# Fitting a minibinder to an F-box/LRR protein

This site asks a binder to cover a patch of oily side chains while accommodating the charged and polar groups beside it. The target is an F-box/LRR protein from Trifolieae, possibly a single domain of it, and the binder is a 72-residue helical miniprotein. All structures and outcomes here are computed, and none comes from a lab measurement.

Target: MASCSFTAKEAECKSTMVPNWLELLREITANILQRLDTIEIVKSACQVCPLWWDICKDPLLWRTIHIRIPCMSLIHFNYQDLTRICCYAVERSCGHLEDINIEYSVTDELLEFIAENGRNLRCMRIFGLQLSDKGFIEALRKLPQLEEVDIS

Starting binder: NPLSSPADKQQAVIALIAIQILESLGDNSSKAKAFKKELKEYLKPRKEETIEYLKENGKDDLLKSFLKLIKQ

Predicted complex (target, then binder):
Amino acid sequence: MASCSFTAKEAECKSTMVPNWLELLREITANILQRLDTIEIVKSACQVCPLWWDICKDPLLWRTIHIRIPCMSLIHFNYQDLTRICCYAVERSCGHLEDINIEYSVTDELLEFIAENGRNLRCMRIFGLQLSDKGFIEALRKLPQLEEVDIS
Amino acid sequence: NPLSSPADKQQAVIALIAIQILESLGDNSSKAKAFKKELKEYLKPRKEETIEYLKENGKDDLLKSFLKLIKQ
């Protein structure tokens, strides 16, 4: 493969170079993305190249959303950023969202957004300390497919 | 900071997952072998950073796989 690049020795000298992700088949790339956490996809993976960005538009990638707060490594995240990431992922699901797990306290506003954009949701796990009774009831009315609810 | 951004650490995790998938497919073509080698070379100078990221983010199965990979 002499046509692609310099020798392996010179490639090692430039160890900050990123892999050529465009060489992967679309199906393999989609499989990789499905194994990443929601935050990892939104903050990094979908911005790698035009192909990956295009694959991240696929609603099936967003059938399952799990937002967790890492214990020690991401202290610069705040709840507004996590909420933005959650809303982005819900929008990308295009109504195909089936499972959502949010490991922080969800507001009435976020719950309403999830209910309006995730009509096929089957499983919901959230922290509900900030939820009003009215907001919760209204959201449940919009989720006829809901089979499992865990509100802590 | 530009030296070790979250995107760079994320690409190390992606590279490790890609190696696992490519090995599971059993594709022994020269192209697949070359790309796996490229992924391993990407991970080589990032061993410590990758281990720390995997530990901090609770990715125990990937950590075990990575430790096997660097031991060869």
């Amino acid at each position: 493969m002499a046509s692609c690049s310099f020798t392996a020795k010179e490639a090692e000298c430039k160890s900050t170079m990123v892999p050529n992700w465009l060489e992967l088949l679309r199906e393999i790339t989609a499989n990789i993305l499905q194994r990443l956490d929601t935050i990892e996809i939104v903050k990094s993976a979908c911005q790698v190249c035009p192909l990956w960005w295009d694959i991240c538009k696929d609603p099936l990638l967003w059938r399952t959303i799990h937002i967790r707060i890492p214990c020690m490594s991401l202290i610069h995240f705040n709840y507004q950023d996590l909420t933005r990431i959650c809303c982005y992922a819900v929008e990308r699901s295009c109504g195909h969202l089936e499972d959502i797990n949010i490991e922080y306290s969800v507001t009435d506003e976020l719950l309403e957004f999830i209910a309006e954009n995730g009509r096929n949701l089957r499983c919901m796990r959230i922290f509900g300390l900030q939820l009003s009774d009215k907001g919760f009831i209204e959201a449940l009315r919009k989720l006829p497919q809901l089979e499992e609810v865990d509100i802590s | 900071n530009p030296l070790s951004s979250p995107a760079d650490k994320q690409q190390a995790v992606i590279a490790l997952i890609a190696i696992q998938i490519l090995e599971s497919l059993g594709d022994n073509s020269s192209k697949a072998k070359a790309f796996k080698k490229e992924l391993k070379e990407y991970l080589k100078p990032r061993k410590e950073e990758t281990i720390e990221y995997l530990k901090e983010n609770g990715k125990d199965d990937l950590l075990k796989s990575f430790l096997k990979l660097i031991k060869q």

The binder's first helix lies along target I28, I32, R35 and W21, its second covers the loop around target P19, and binder Y53 and K59 meet target E40. Each step changes the template, meaning the best design so far, and only an improvement replaces it. Residues belong to the binder unless marked as the target's.

## 1. L39→F, E41→S

L39 packs against target P19 and W21, while E41 has no steady partner. The predicted effect on binding is unfavorable. No reliable pose emerges. Phenylalanine may be too bulky here, though serine could also be responsible.

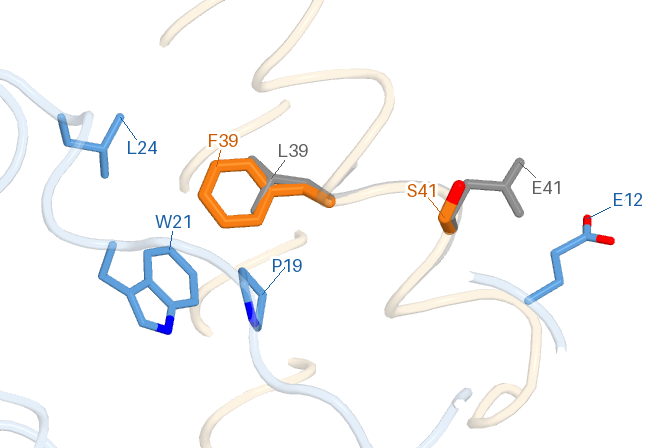
L39→F and E41→S near target P19, W21 and L24, with old side chains gray, new ones orange and target residues blue. Throughout, dashed lines are the polar contacts of just the one model drawn; some don't hold up in repeat predictions, and the text doesn't count them.

## 2. E41→K, E56→Y

E41 makes no lasting contact, and E56 only grazes target S73. In the modelled complex, this variant binds less favorably than the template. Its placement is uncertain, and the sparse original contacts do not explain why.

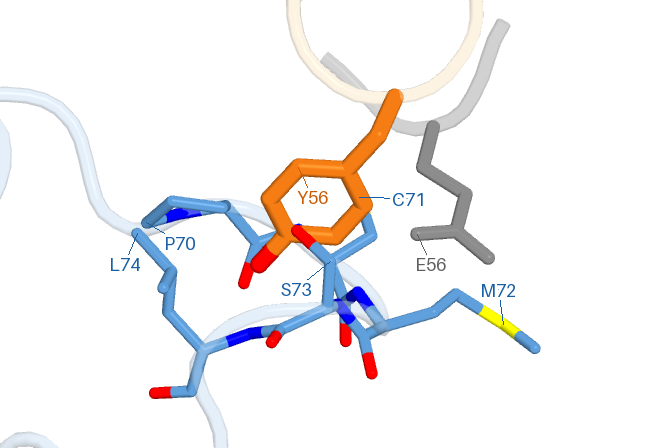
E56→Y beside target P70, M72 and S73.

## 3. L22→A, K44→Y

L22 brushes target L24 and I28, and K44 has no regular partner. This mutant looks like a step backward in the prediction, with no dependable pose. Leucine might support the binder's own fold, but the two changes cannot be separated.

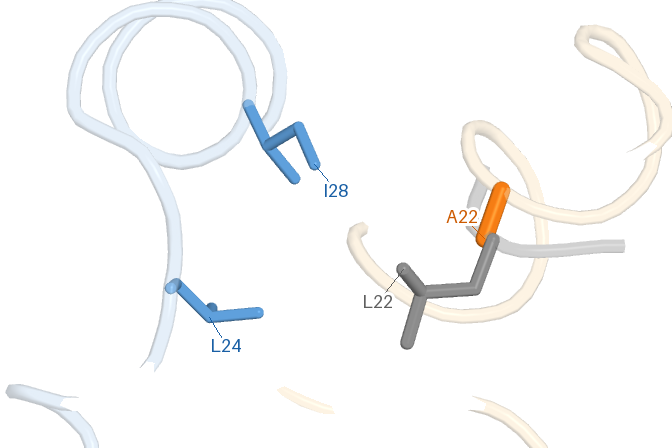
L22→A near target L24 and I28.

## 4. Q10→S, L39→Q, K59→L

Q10 rests on target E40 and S44, L39 covers target P19 and W21, and K59 forms salt bridges with target D37 and E40. The computed effect is unfavorable, and the binder finds no convincing position. Removing both a hydrophobic contact and a complementary charge is a plausible cause.

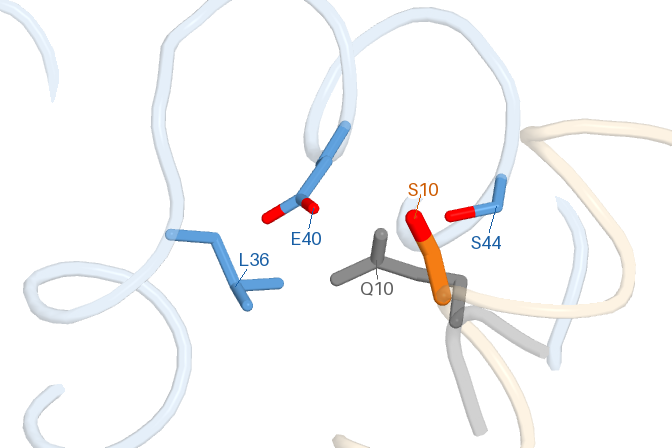
Q10→S beside target L36, E40 and S44.

## 5. Q11→M, E41→V

Q11 hydrogen-bonds to target W21, while E41 lacks a steady contact. The variant is predicted to bind less well than the template and has no reliable pose. Methionine gives up the polar amide and valine suits a helix poorly, so either could matter.

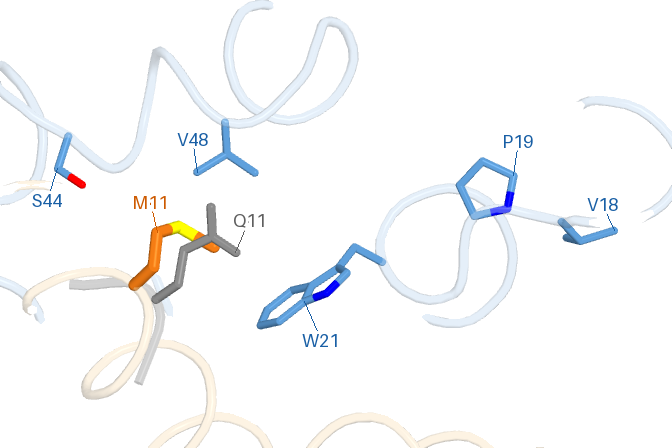
Q11→M near target W21, S44 and V48.

## 6. I21→T, F35→Y

I21 packs against target N31, I32 and R35, and F35 against target N20, W21, E23 and L24. As modelled, this one looks like a wash, so the template stays.

T21 keeps those neighbors and adds a hydrogen bond to target R35. Y35 bonds to the backbone of target N20 but loses target W21. The polar gains may simply offset lost hydrophobic packing.

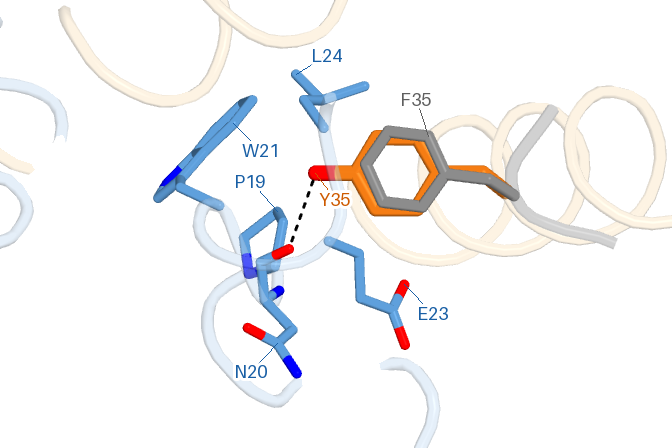
F35→Y among target N20, W21, E23 and L24.

## 7. A18→V, E38→P, L39→K

A18 lightly touches target W21 and I32. E38 packs on target P19 and hydrogen-bonds to the backbone of target N20, while L39 covers target P19 and W21. The predicted effect is unfavorable, with no settled pose. Proline can break the second helix, and lysine brings charge to an oily contact.

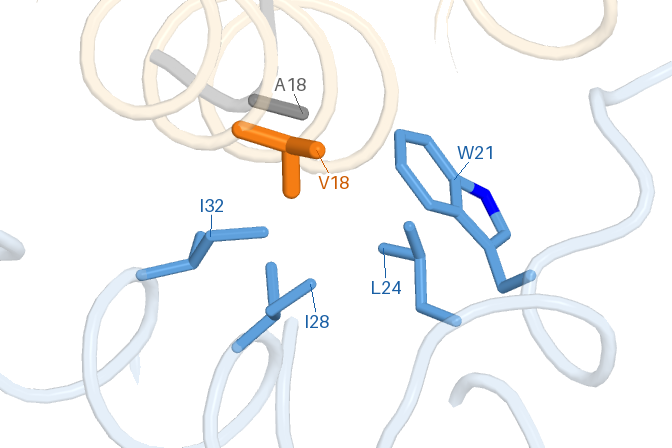
A18→V near target W21, I28 and I32.

## 8. Q10→H, L39→D

Q10 lies against target E40 and S44, and L39 against target P19 and W21. Modelled binding is weaker than the template's, and the pose is unreliable. Burying aspartate against two rings is probably costly, so this says little about histidine.

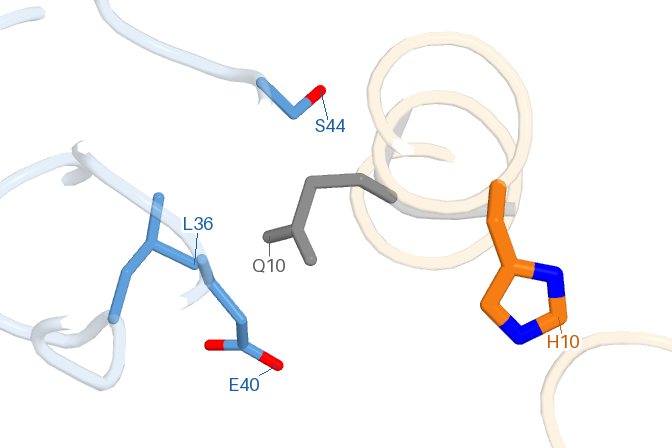
Q10→H beside target L36, E40 and S44.

## 9. I17→K, F35→Y

I17 packs against target I32 and R35, and F35 against target N20, W21, E23 and L24. The prediction looks like a setback, with no trustworthy placement. Since Y35 is tolerated in step 6, suspicion falls on lysine, which would put positive charge beside the target's arginine.

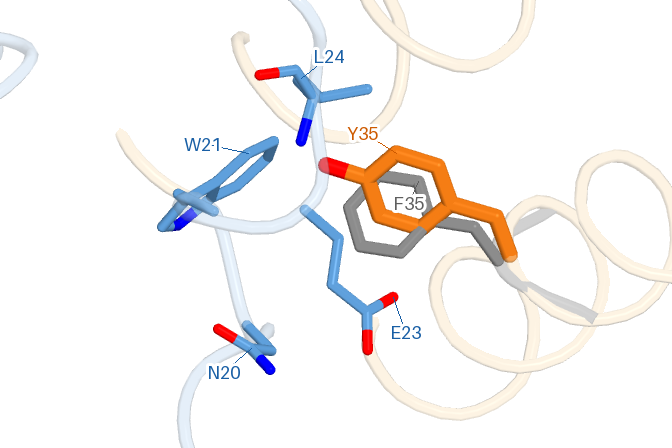
F35→Y beside target N20, W21, E23 and L24.

## 10. I21→E, R46→V, K59→L

I21 contacts target N31, I32 and R35, R46 has no steady partner, and K59 pairs with target D37 and E40. The computed effect on binding is unfavorable, and no clear pose forms. Leucine cannot replace lysine's salt bridges, which may account for it, though no change is isolated.

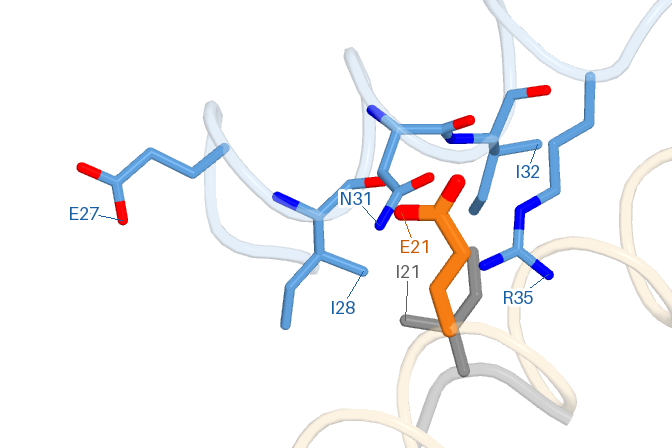
I21→E near target N31, I32 and R35.

## 11. Q10→A, I21→E, F35→L

Q10 touches target E40 and S44, I21 touches target N31, I32 and R35, and F35 covers target N20, W21, E23 and L24. In the modelled complex, this variant binds far more favorably and becomes the template.

The pose shifts. E21 forms a salt bridge with target R35 and a hydrogen bond with target N31. A10 keeps only target E40, and L35 has no steady contact. Elsewhere, Q20 gains a hydrogen bond to target R35, and N57 gains a backbone hydrogen bond with target R68.

Pairing an acid with the arginine is an attractive explanation, but the three changes share the credit. E21 is also present in step 10, so it is not sufficient in every setting.

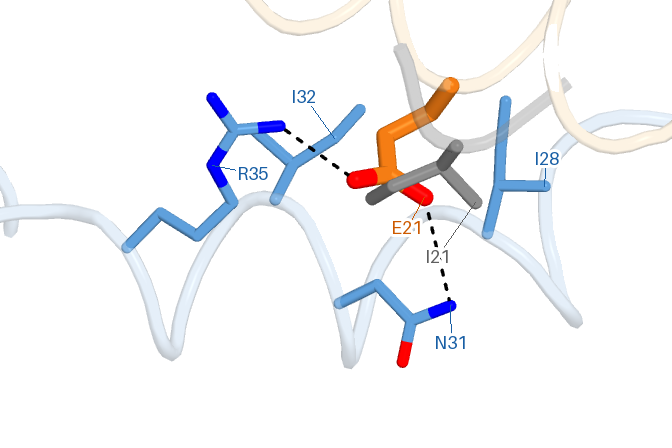
I21→E among target I28, N31, I32 and R35.

## 12. A10→H, Q11→M

A10 packs on target E40, and Q11 now just grazes target S44. This pair looks like a predicted improvement, and both changes enter the template.

H10 packs against target E40 and S44 and hydrogen-bonds to the serine. M11 reaches target W21 and V48, a hydrophobic surface suited to its flexible side chain. Both substitutions appear in poorer variants in steps 5 and 8, where the accompanying changes or the earlier pose may have masked their value.

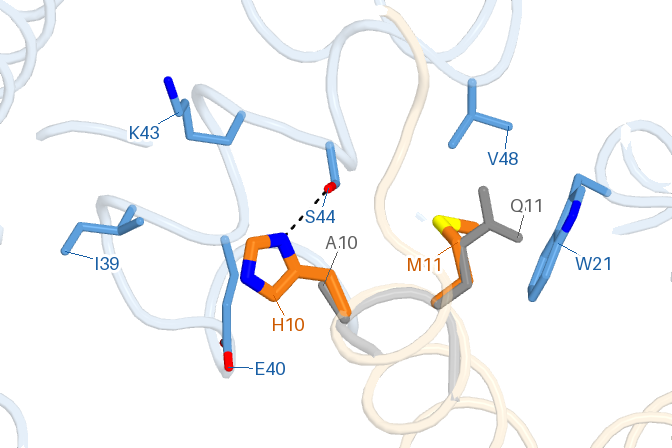
A10→H and Q11→M near target W21, E40, S44 and V48.

## 13. E41→L, Y42→H

E41 still has no regular partner, and Y42 packs on target P19. The predicted effect is strongly unfavorable, leaving no reliable pose. Histidine may cover proline less well than a larger ring. However, every variant replacing E41 fares worse, which its contacts do not explain.

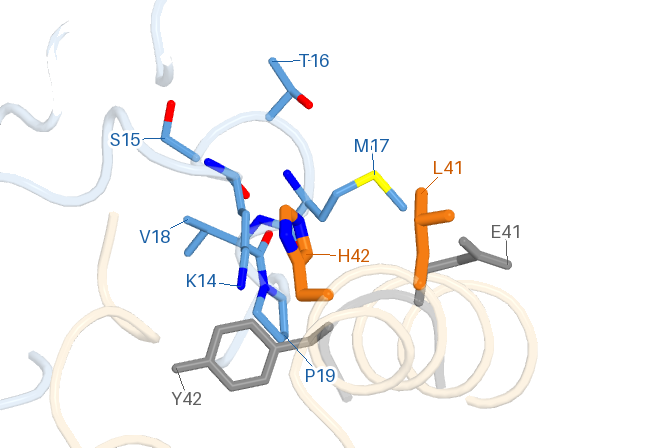
Y42→H and E41→L near target M17, V18 and P19.

## 14. L35→F, Y42→F

In the current template, L35 touches target L24 and Y42 touches target P19. The variant is modelled to bind more favorably, and both changes are carried forward.

F35 spreads across target P19, N20, W21 and L24, F42 keeps target P19, and A18 now packs on target W21. Broader hydrophobic coverage probably helps. This suggests that the gain in step 11 may have come despite L35, although restoring F35 is not tested alone.

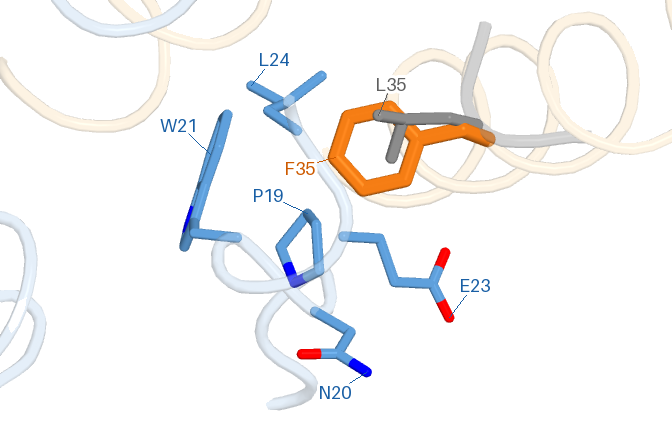
L35→F among target P19, N20, W21 and L24.

## 15. R46→M, E56→I

R46 brushes target M17, and E56 skims target P70, M72 and S73. In the prediction, this looks like a large step backward.

I56 packs on target M72, but M46 has no steady contact, the pose shifts, and A18 loses target W21. A new peripheral contact apparently cannot make up for disturbing the central fit.

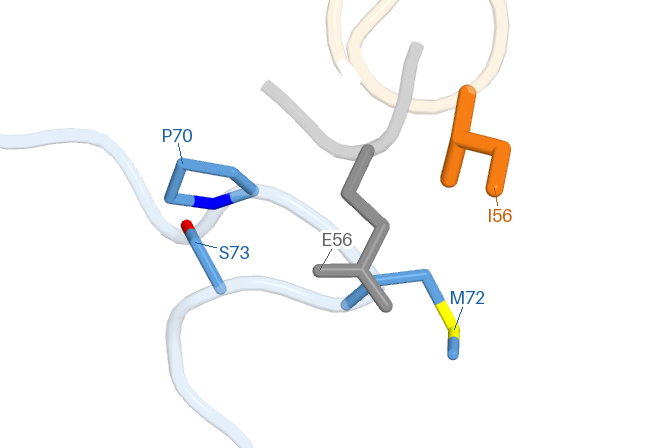
E56→I beside target P70, M72 and S73.

## 16. L39→A, R46→A, K59→Q

L39 covers target P19 and W21, R46 grazes target M17, and K59 pairs with target D37 and E40. The computed effect is strongly unfavorable, with no dependable pose. Alanine likely leaves a gap at position 39, and glutamine lacks the charge to match the acids.

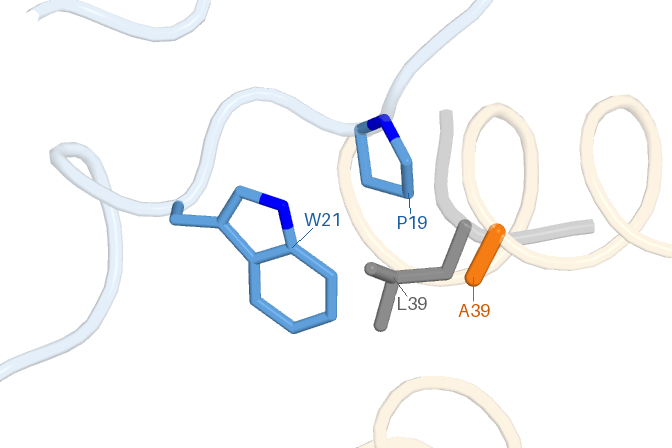
L39→A near target P19 and W21.

## 17. P6→R, L25→Y, E38→D

P6 lightly touches target K43 and S44, L25 packs on target I28, and E38 now only skims target P19 and N20. Modelled binding is about as favorable as the template's, so nothing is adopted.

R6 reaches target F77, Y25 covers target L25 and I28, and E21 gains packing on target I32, while D38 has no steady contact. These edge positions seem tolerant, though opposing effects could be cancelling.

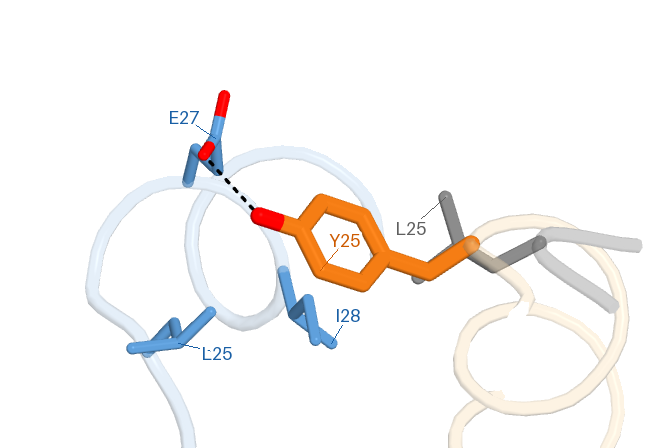
L25→Y beside target L25, E27 and I28.

## 18. L39→E, K59→I

L39 sits against target P19 and W21, and K59 bridges target D37 and E40. The prediction looks like a major setback, and no reliable pose remains. Both changes plausibly mismatch their surroundings, placing charge on an oily patch and a hydrocarbon beside two acids.

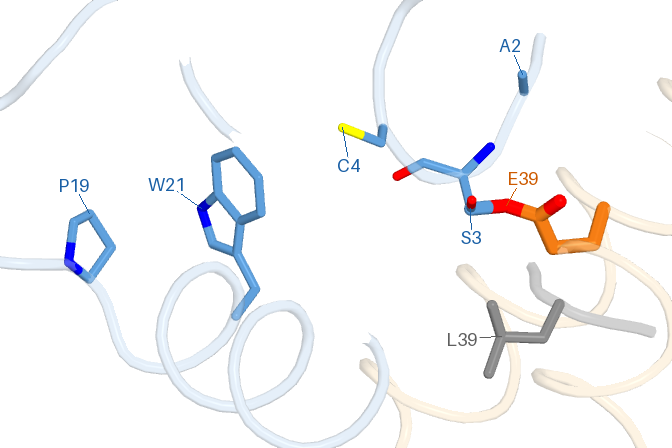
L39→E near target P19 and W21.

## The resulting design

The best design is the template from step 14. It differs from the start by Q10→H, Q11→M, I21→E and Y42→F, with F35 restored. It is predicted to bind far better than the starting binder, and its modelled interface is a confident one.

Final binder: NPLSSPADKHMAVIALIAIQELESLGDNSSKAKAFKKELKEFLKPRKEETIEYLKENGKDDLLKSFLKLIKQ

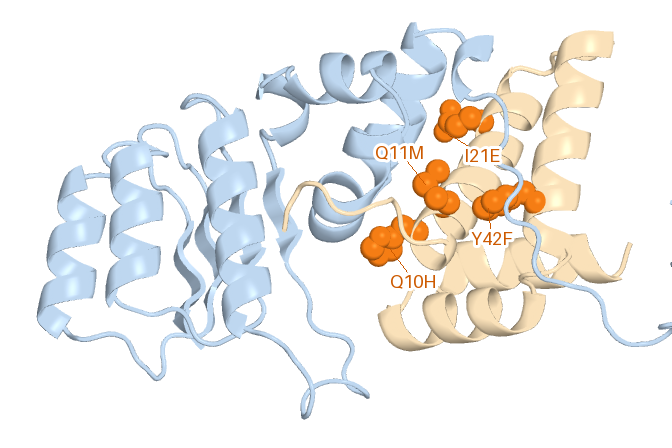
The final complex, with the target pale blue, the binder pale orange and side chains that differ from the start as orange spheres.

## What this target wants

The predictions favor hydrophobic cover around target W21 and P19, supplied by M11, I14, A18, F35, L39 and F42. I17 and L25 extend it over target I32 and I28. Leucine appears well matched to position 39, since every variant with a larger, smaller, polar or charged replacement does worse, although each also carries other changes.

Around that core, the predictions favor complementary polar groups. An acid at 21 and an amide at 20 meet target R35, histidine at 10 bonds to target S44, and Y53 bonds to target E40. Lysine at 59 pairs with target D37 and E40, and all variants lacking it fare worse.

The modelled results argue against charge at 39, lysine at 17, proline within the second helix and a neutral residue at 59. They also suggest caution with E41, R46 and E56, whose replacements consistently accompany poorer predictions despite their slight or absent contact with the target.